# Designing a minibinder against an Ada DNA repair metal-binding domain

The target is an Ada DNA repair metal-binding domain-containing protein from Actinomycetota.

Target sequence: MPRRNRVDPWGDLHAAGGRGLFTGNRGCLVNDAGDVVRHHRGNLWITCVTECRDWKSPLAAPNRWTPIFFLDDAVALAAGHRPCGLCRRSAYESYRDAVTTGRPGAGRRGADRLGAGRLGASELNRLLGAERLNRGRGIDRAADRKLWTADCADLPDGSVVVDGQDAPRLLVDDRAMRFTFGGWVDPRRRVRGEQVRVLTPPSSAAALVHGFRPELHASAAV

Starting minibinder: MDTIKFLVSQGVSKEDAKVIKEEYIDSAPLPNGGLEPTEEDEKELKKIFMKAVEEYYKEKKNQ

Computed backbone of the complex, before any changes:
Amino acid sequence: MPRRNRVDPWGDLHAAGGRGLFTGNRGCLVNDAGDVVRHHRGNLWITCVTECRDWKSPLAAPNRWTPIFFLDDAVALAAGHRPCGLCRRSAYESYRDAVTTGRPGAGRRGADRLGAGRLGASELNRLLGAERLNRGRGIDRAADRKLWTADCADLPDGSVVVDGQDAPRLLVDDRAMRFTFGGWVDPRRRVRGEQVRVLTPPSSAAALVHGFRPELHASAAV
Amino acid sequence: MDTIKFLVSQGVSKEDAKVIKEEYIDSAPLPNGGLEPTEEDEKELKKIFMKAVEEYYKEKKNQ
Repeated sequence: MPRRNRVDPWGDLHAAGGRGLFTGNRGCLVNDAGDVVRHHRGNLWITCVTECRDWKSPLAAPNRWTPIFFLDDAVALAAGHRPCGLCRRSAYESYRDAVTTGRPGAGRRGADRLGAGRLGASELNRLLGAERLNRGRGIDRAADRKLWTADCADLPDGSVVVDGQDAPRLLVDDRAMRFTFGGWVDPRRRVRGEQVRVLTPPSSAAALVHGFRPELHASAAV
Repeated sequence: MDTIKFLVSQGVSKEDAKVIKEEYIDSAPLPNGGLEPTEEDEKELKKIFMKAVEEYYKEKKNQ
């Protein structure tokens, strides 16, 4: 039986097959028996490369972070994750700098480029933590997701929106493609001028606008 | 364990230690899963911290 460790765009965990592009972490999610008993722990929600062996954790160790898996960056951003500042250093810097540009006044610019005028990792964690969930309990938190509304034409490629059946759809060029754990399927025409509910947190959407380039599963090209 | 004091004890300047903690360590997965670290967890944390130091100075050289 597959472990409950695949993340959907709502951020909930599922026992599903298939291989995605990234692993990730948002704390220790299991009990002593290895069962998932928490949705997350804390505000540090990241994605990592799947072969970063220096930080590899046992899949169900109760005293360690719990590996979870994402189809691609679009799913990870939609779920409220961001790149890890160590194993995905280049992606993290691009994400951080793009969010900084999209949030004037979030940091201060100065001679110390690493400390002044720029968002740090802790501030990014707090920002995303505020953007992804209302208060709630349990291990299934899709109903607690904070959605926002935008004109579909104004959203950057890589954004994940929700259709009339609450199915997550990835926006790329003129297509809106439905999420499955095996890939993006069932493309339909992206409709300009329509207001849509958006899963991708506002700061991550700003990152997409300002230069963060998400790695997308190959199925997004078709 | 105090991350800044540890890094300084390893020869890292306090200014660099602040950057390493904020940008490399606080964004990395923790072996303790957010719980109180065991002695084994602390050994693994020190390895992660020294990896972060290596990555920081590698990038600083490339500037």

All structures and binding effects described here are computed, not measured.

## 1. Glu59 to Tyr

Against the target, the binder with Glu59 to Tyr in helix 3 is predicted to perform on a par with the starting design. Trading a negative charge for an aromatic ring leaves the variant, like the start, without a reliable placement on the target. The start remains the current lead.

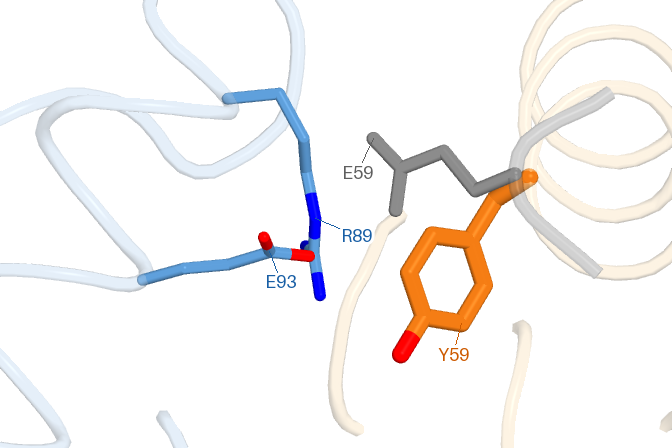
Glu59 to Tyr, with the old side chain gray, the new one orange, and target Arg89 and Glu93 blue. The close-ups each come from a single predicted structure, whose polar contacts are dashed; the text counts only contacts that most of the models share.

## 2. Leu35 to Lys

Leu35 to Lys leaves predicted binding about unchanged. A hydrophobic loop residue becomes positively charged, but the binder's placement stays uncertain, and the swap is dropped.

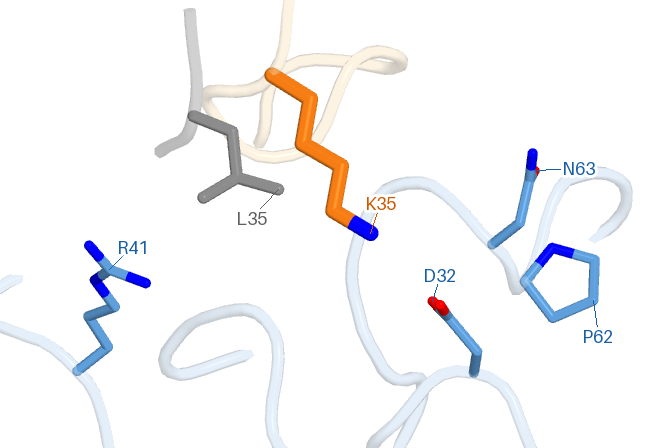
Leu35 to Lys, with target Asp32, Arg41, Pro62 and Asn63.

## 3. Glu23 to Arg, Asp26 to Glu, Leu30 to His

The binder is modified through Glu23 to Arg, Asp26 to Glu and Leu30 to His, and its predicted affinity falls. Helix 2 receives a reversed charge and a longer acid, while the loop becomes more polar. No trustworthy contacts are available to explain the decline.

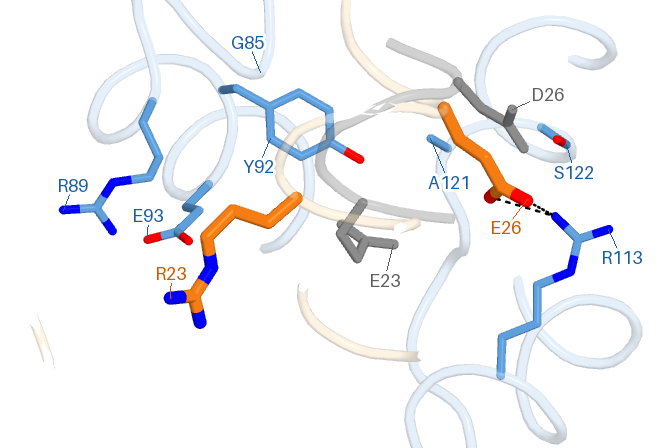
Glu23 to Arg and Asp26 to Glu, with target residues including Arg89, Tyr92 and Ala121.

## 4. Ser27 to Lys

For the modelled complex, Ser27 to Lys is an affinity-reducing swap. A long, charged side chain may suit this helix 2 position poorly, though no dependable structure confirms that.

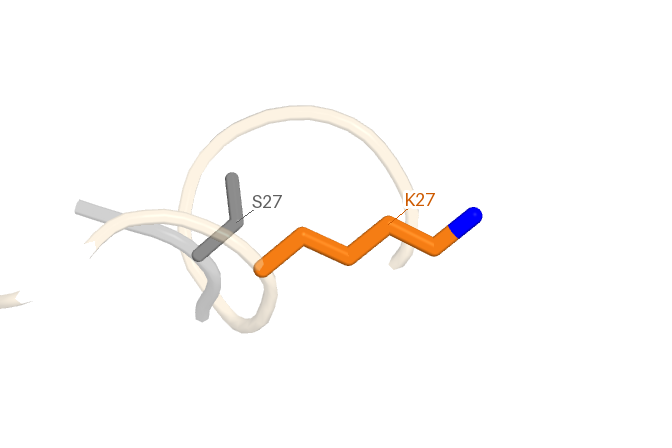
Ser27 to Lys, with the old binder laid onto the new pose and no target residue near enough to draw.

## 5. Ala28 to Tyr

The Ala28 to Tyr form is predicted to perform worse than the current lead. The added bulk in the loop could be responsible, but where the binder sits is still unresolved.

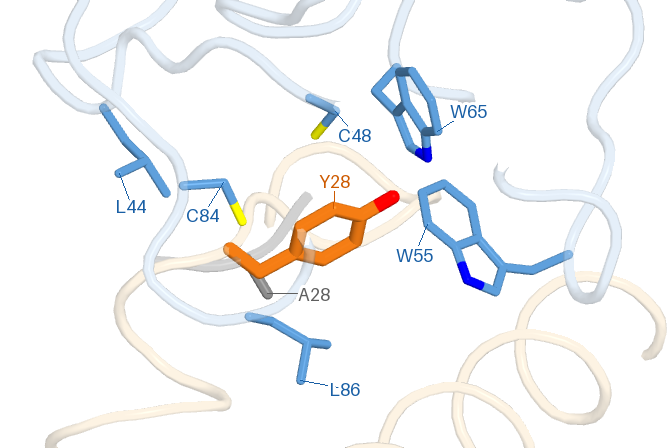
Ala28 to Tyr, with target residues including Trp55, Trp65 and Leu86.

## 6. Glu23 to Ala, Ile48 to Ser, Tyr56 to Phe

Together, Glu23 to Ala, Ile48 to Ser and Tyr56 to Phe weaken predicted binding. Helix 2 loses a charge, and helix 3 loses a hydrophobic side chain and a ring hydroxyl. Without a credible complex the cause stays open, and the start is still the current lead.

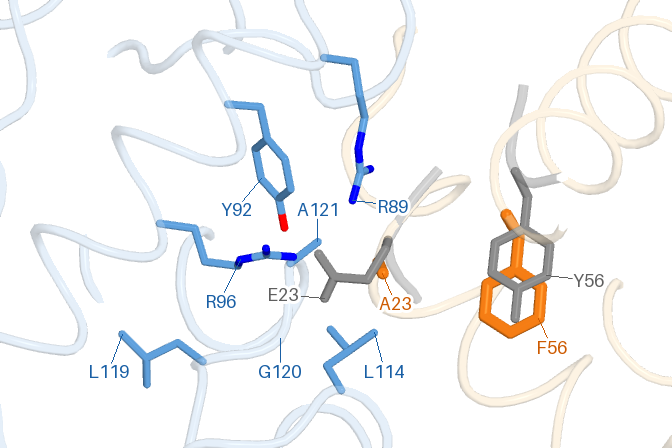
Glu23 to Ala and Tyr56 to Phe, with target residues including Arg89, Arg96 and Leu114.

## 7. Ser27 to Ala, Asp41 to Glu

The binder takes Ser27 to Ala and Asp41 to Glu, and its predicted affinity rises sharply. It now adopts a well-defined position on the target.

Ala27 in helix 2 rests against target Gly85 and Tyr92, while its backbone hydrogen-bonds to target Arg82 and the backbone of Gly85. In helix 3, Glu41 forms a salt bridge with target Arg64. A methyl group plausibly suits this close approach, and glutamate reaches farther than aspartate, but neither swap can be credited alone. The variant becomes the current lead.

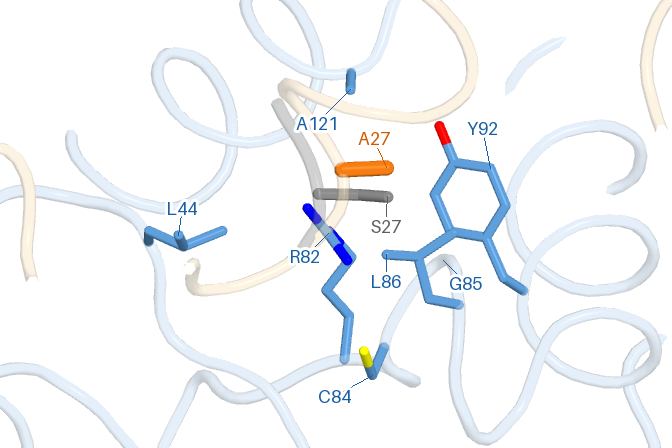
Ser27 to Ala, with target residues including Arg82, Gly85 and Tyr92.

## 8. Leu30 to Ile, Glu44 to Trp

Leu30 to Ile with Glu44 to Trp is predicted to be a strongly affinity-reducing change. In the current lead, the loop backbone at Leu30 hydrogen-bonds to target Trp65, and Glu44 in helix 3 only grazes target Lys56. The variant can no longer be placed reliably. Isoleucine's branching near the backbone might disturb the loop, or tryptophan might crowd the interface. Neither is kept.

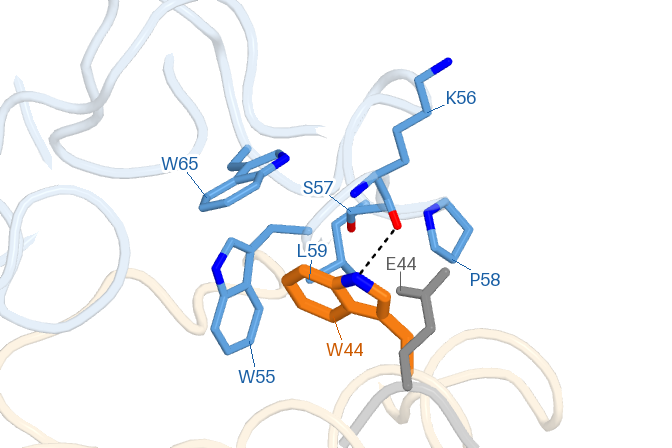
Glu44 to Trp, with target residues including Trp55, Lys56 and Trp65.

## 9. Glu23 to Asp

Against the target, the Glu23 to Asp form is predicted to perform better than the current lead. This helix 2 residue keeps its salt bridges with target Arg89 and Arg96 and its backbone hydrogen bond to Arg89, and now also lies against target Leu114. The shorter acid seems to preserve the charge pairing while fitting more snugly. Asp23 is carried forward.

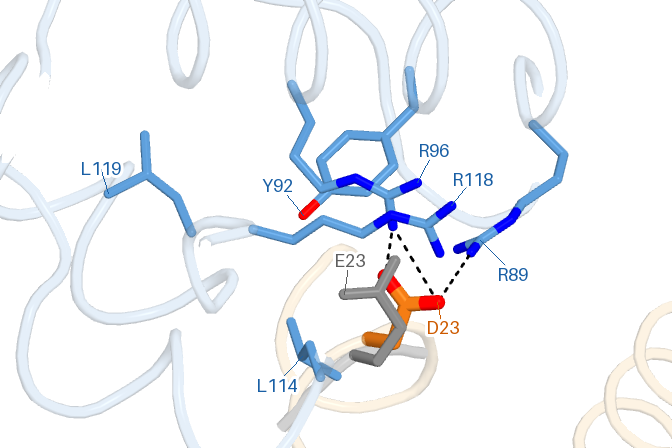
Glu23 to Asp, with target residues including Arg89, Arg96 and Leu114.

## 10. Glu22 to Ile

Glu22 to Ile leaves computed binding essentially unchanged. This helix 2 position gives up a salt bridge with target Arg113 for packing against target Asp112 and Leu114, while its backbone stays hydrogen-bonded to that of target Ala121. Elsewhere, binder Glu55 loses contact with target Trp55. Gains and losses may cancel, and the current lead stands.

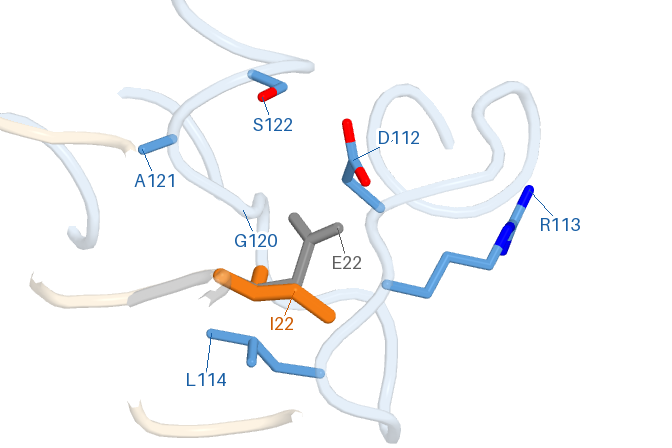
Glu22 to Ile, with target residues including Asp112, Arg113 and Leu114.

## 11. Ala27 to Ser, Pro29 to Ile, Glu44 to Lys

With Ala27 to Ser, Pro29 to Ile and Glu44 to Lys, the binder's expected affinity falls. Ser27 retains the backbone hydrogen bonds but no longer packs against target Gly85. In the loop, Ile29 keeps proline's contacts with target Leu44, Ile46 and Trp65 and adds target Asn25. Position 44 has no lasting target contact either way.

Serine's hydroxyl may fit less well than alanine's plain methyl, although the other swaps could also contribute. The variant is set aside.

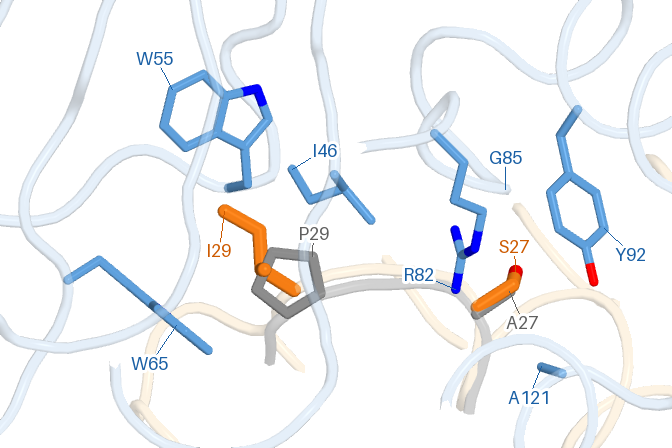
Ala27 to Ser and Pro29 to Ile, with target residues including Ile46, Trp65, Gly85 and Tyr92.

## 12. Ala28 to His, Leu35 to Ile

For the modelled complex, Ala28 to His with Leu35 to Ile greatly reduces affinity. In the loop, Ala28 touches target Leu86, and His28 additionally reaches target Trp55 and Cys84. Ile35 lies against target Arg64 as leucine does, while binder Glu55 loses its contact with target Trp55.

New contacts need not be favorable. Considered alongside the earlier tyrosine, histidine suggests that rings suit position 28 poorly, though its effect is not isolated here. Both swaps are dropped.

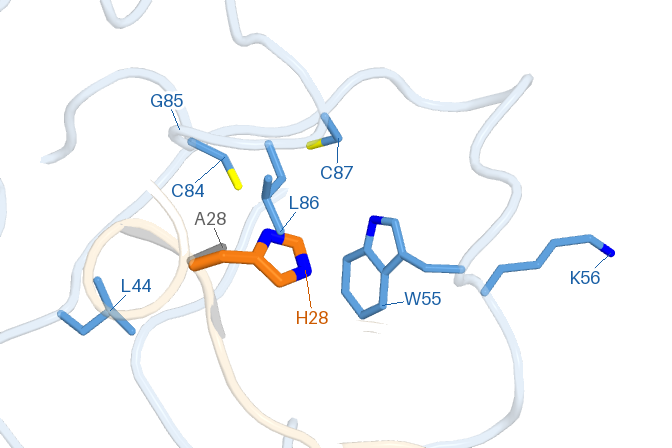
Ala28 to His, with target residues including Trp55, Cys84 and Leu86.

## 13. Glu22 to Leu, Asp26 to Met, Lys51 to Ala

The form carrying Glu22 to Leu, Asp26 to Met and Lys51 to Ala is predicted to perform far worse than the current lead. Before the swaps, Glu22 pairs with target Arg113, and Lys51 in helix 3 leans on target Trp55. Asp26 in helix 2 brushes target Leu44, Arg82, Ala121 and Asn125. Afterward, no convincing complex emerges.

Because position 22 tolerates isoleucine, Met26 and Ala51 are the likelier causes. The current lead stays.

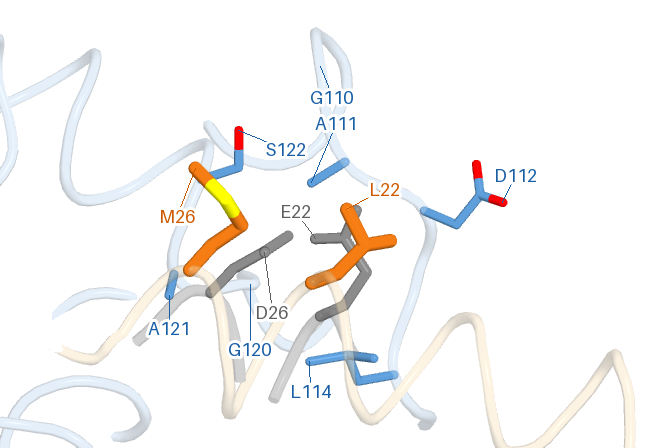
Glu22 to Leu and Asp26 to Met, with target residues including Asp112, Leu114 and Ala121.

## 14. Glu22 to Ile, Pro29 to Gln, Leu45 to Ile

Combining Glu22 to Ile, Pro29 to Gln and Leu45 to Ile strengthens predicted binding. Ile22 exchanges the salt bridge with target Arg113 for packing against target Leu114, keeping its backbone bond to target Ala121. Gln29 loses proline's contact with target Ile46, stays against target Leu44 and Trp65, and both touches and hydrogen-bonds to target Asn25. Position 45 in helix 3 has no persistent target contact before or after, and binder Asn32 loses a backbone hydrogen bond to target Arg64.

Since Ile22 alone is about neutral, glutamine's amide is an attractive explanation, but Ile45 or the combination may matter. This variant becomes the current lead.

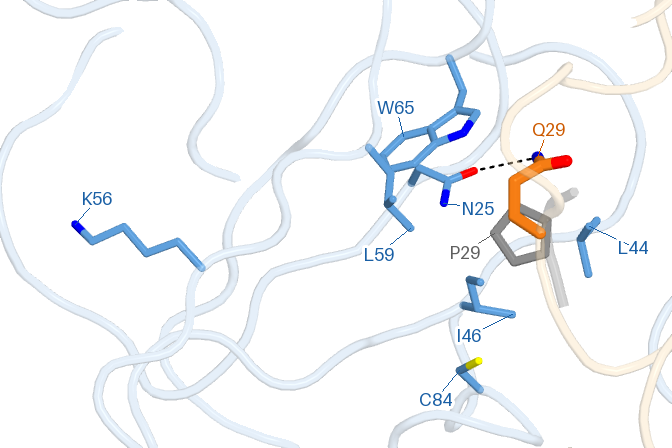
Pro29 to Gln, with target residues including Asn25, Leu44, Ile46 and Trp65.

## 15. Leu35 to Gln

The binder is modified through Leu35 to Gln, and its predicted affinity holds steady. The loop residue still rests on target Arg64 and gains hydrogen bonds to it and to the backbone of target Asn63. These bonds may merely replace bonds to water. Leu35 is retained.

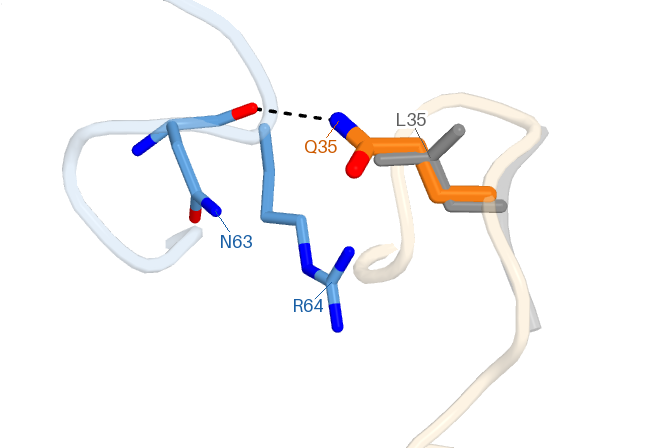
Leu35 to Gln, with target Asn63 and Arg64.

## 16. Asp26 to Met, Gln29 to Tyr

Asp26 to Met with Gln29 to Tyr is computed to be a strongly affinity-reducing change. It replaces an aspartate that lightly touches the target around Arg82 and Asn125, along with the amide that bonds to target Asn25, and the binder's placement becomes unreliable. Both variants containing Met26 fare this way, which casts suspicion on methionine, although tyrosine's bulk could also be responsible here. Neither swap is kept.

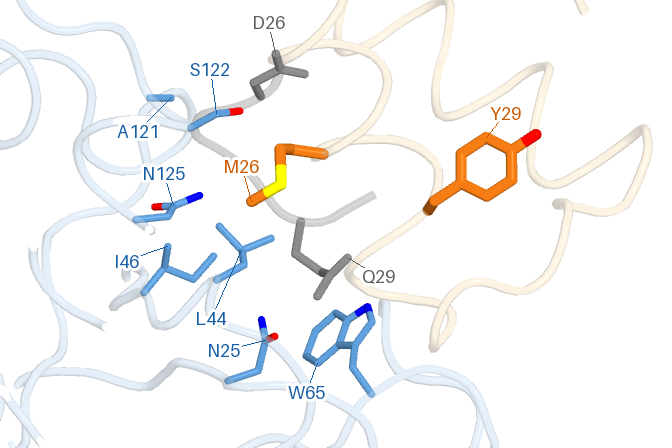
Gln29 to Tyr and Asp26 to Met, laid onto the earlier design's pose, with target residues including Asn25, Leu44, Trp65 and Asn125.

## What this target wants from a binder

The best design overall is variant 14, predicted to bind far better than the start through a confidently modelled interface. It carries Glu22 to Ile, Glu23 to Asp, Ser27 to Ala, Pro29 to Gln, Asp41 to Glu and Leu45 to Ile.

Final sequence: MDTIKFLVSQGVSKEDAKVIKIDYIDAAQLPNGGLEPTEEEEKEIKKIFMKAVEEYYKEKKNQ

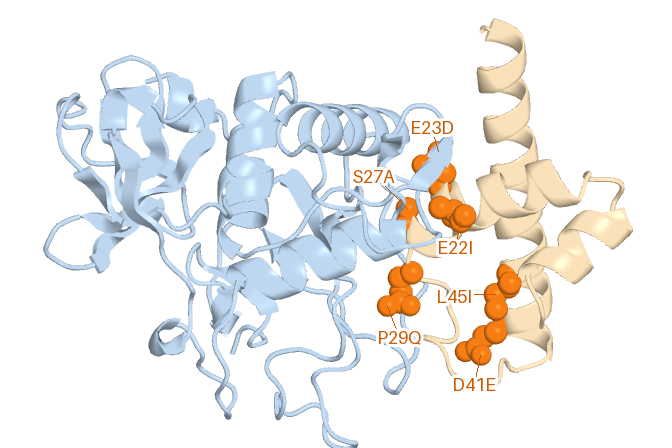
The whole final complex, with the target pale blue, the binder pale orange, and side chains that differ from the start as orange spheres.

The predictions favor acids facing the target's arginines: binder Asp23 against Arg89 and Arg96, and binder Glu41 against Arg64. Aspartate over glutamate at 23 is the only gain traced to a single swap.

Where helix 2 meets the loop, they favor small residues, with Ala27 beside target Gly85 and Tyr92 and Ala28 against target Leu86. Binder Tyr24 adds packing against target Leu86 and Arg89. Position 29 appears to suit an amide that reaches target Asn25 while lying against Leu44 and Trp65. Binder positions 22, 30 and 36 supply backbone hydrogen bonds to target Ala121, Trp65 and Arg64, respectively. Position 22 accepts glutamate or isoleucine, and position 35 leucine or glutamine.

The predictions disfavor lysine at 27 and rings at 28. On the weaker evidence of combined swaps, they also argue against removing the acid at 23, placing methionine at 26 or tyrosine at 29, and pairing Ile30 with Trp44.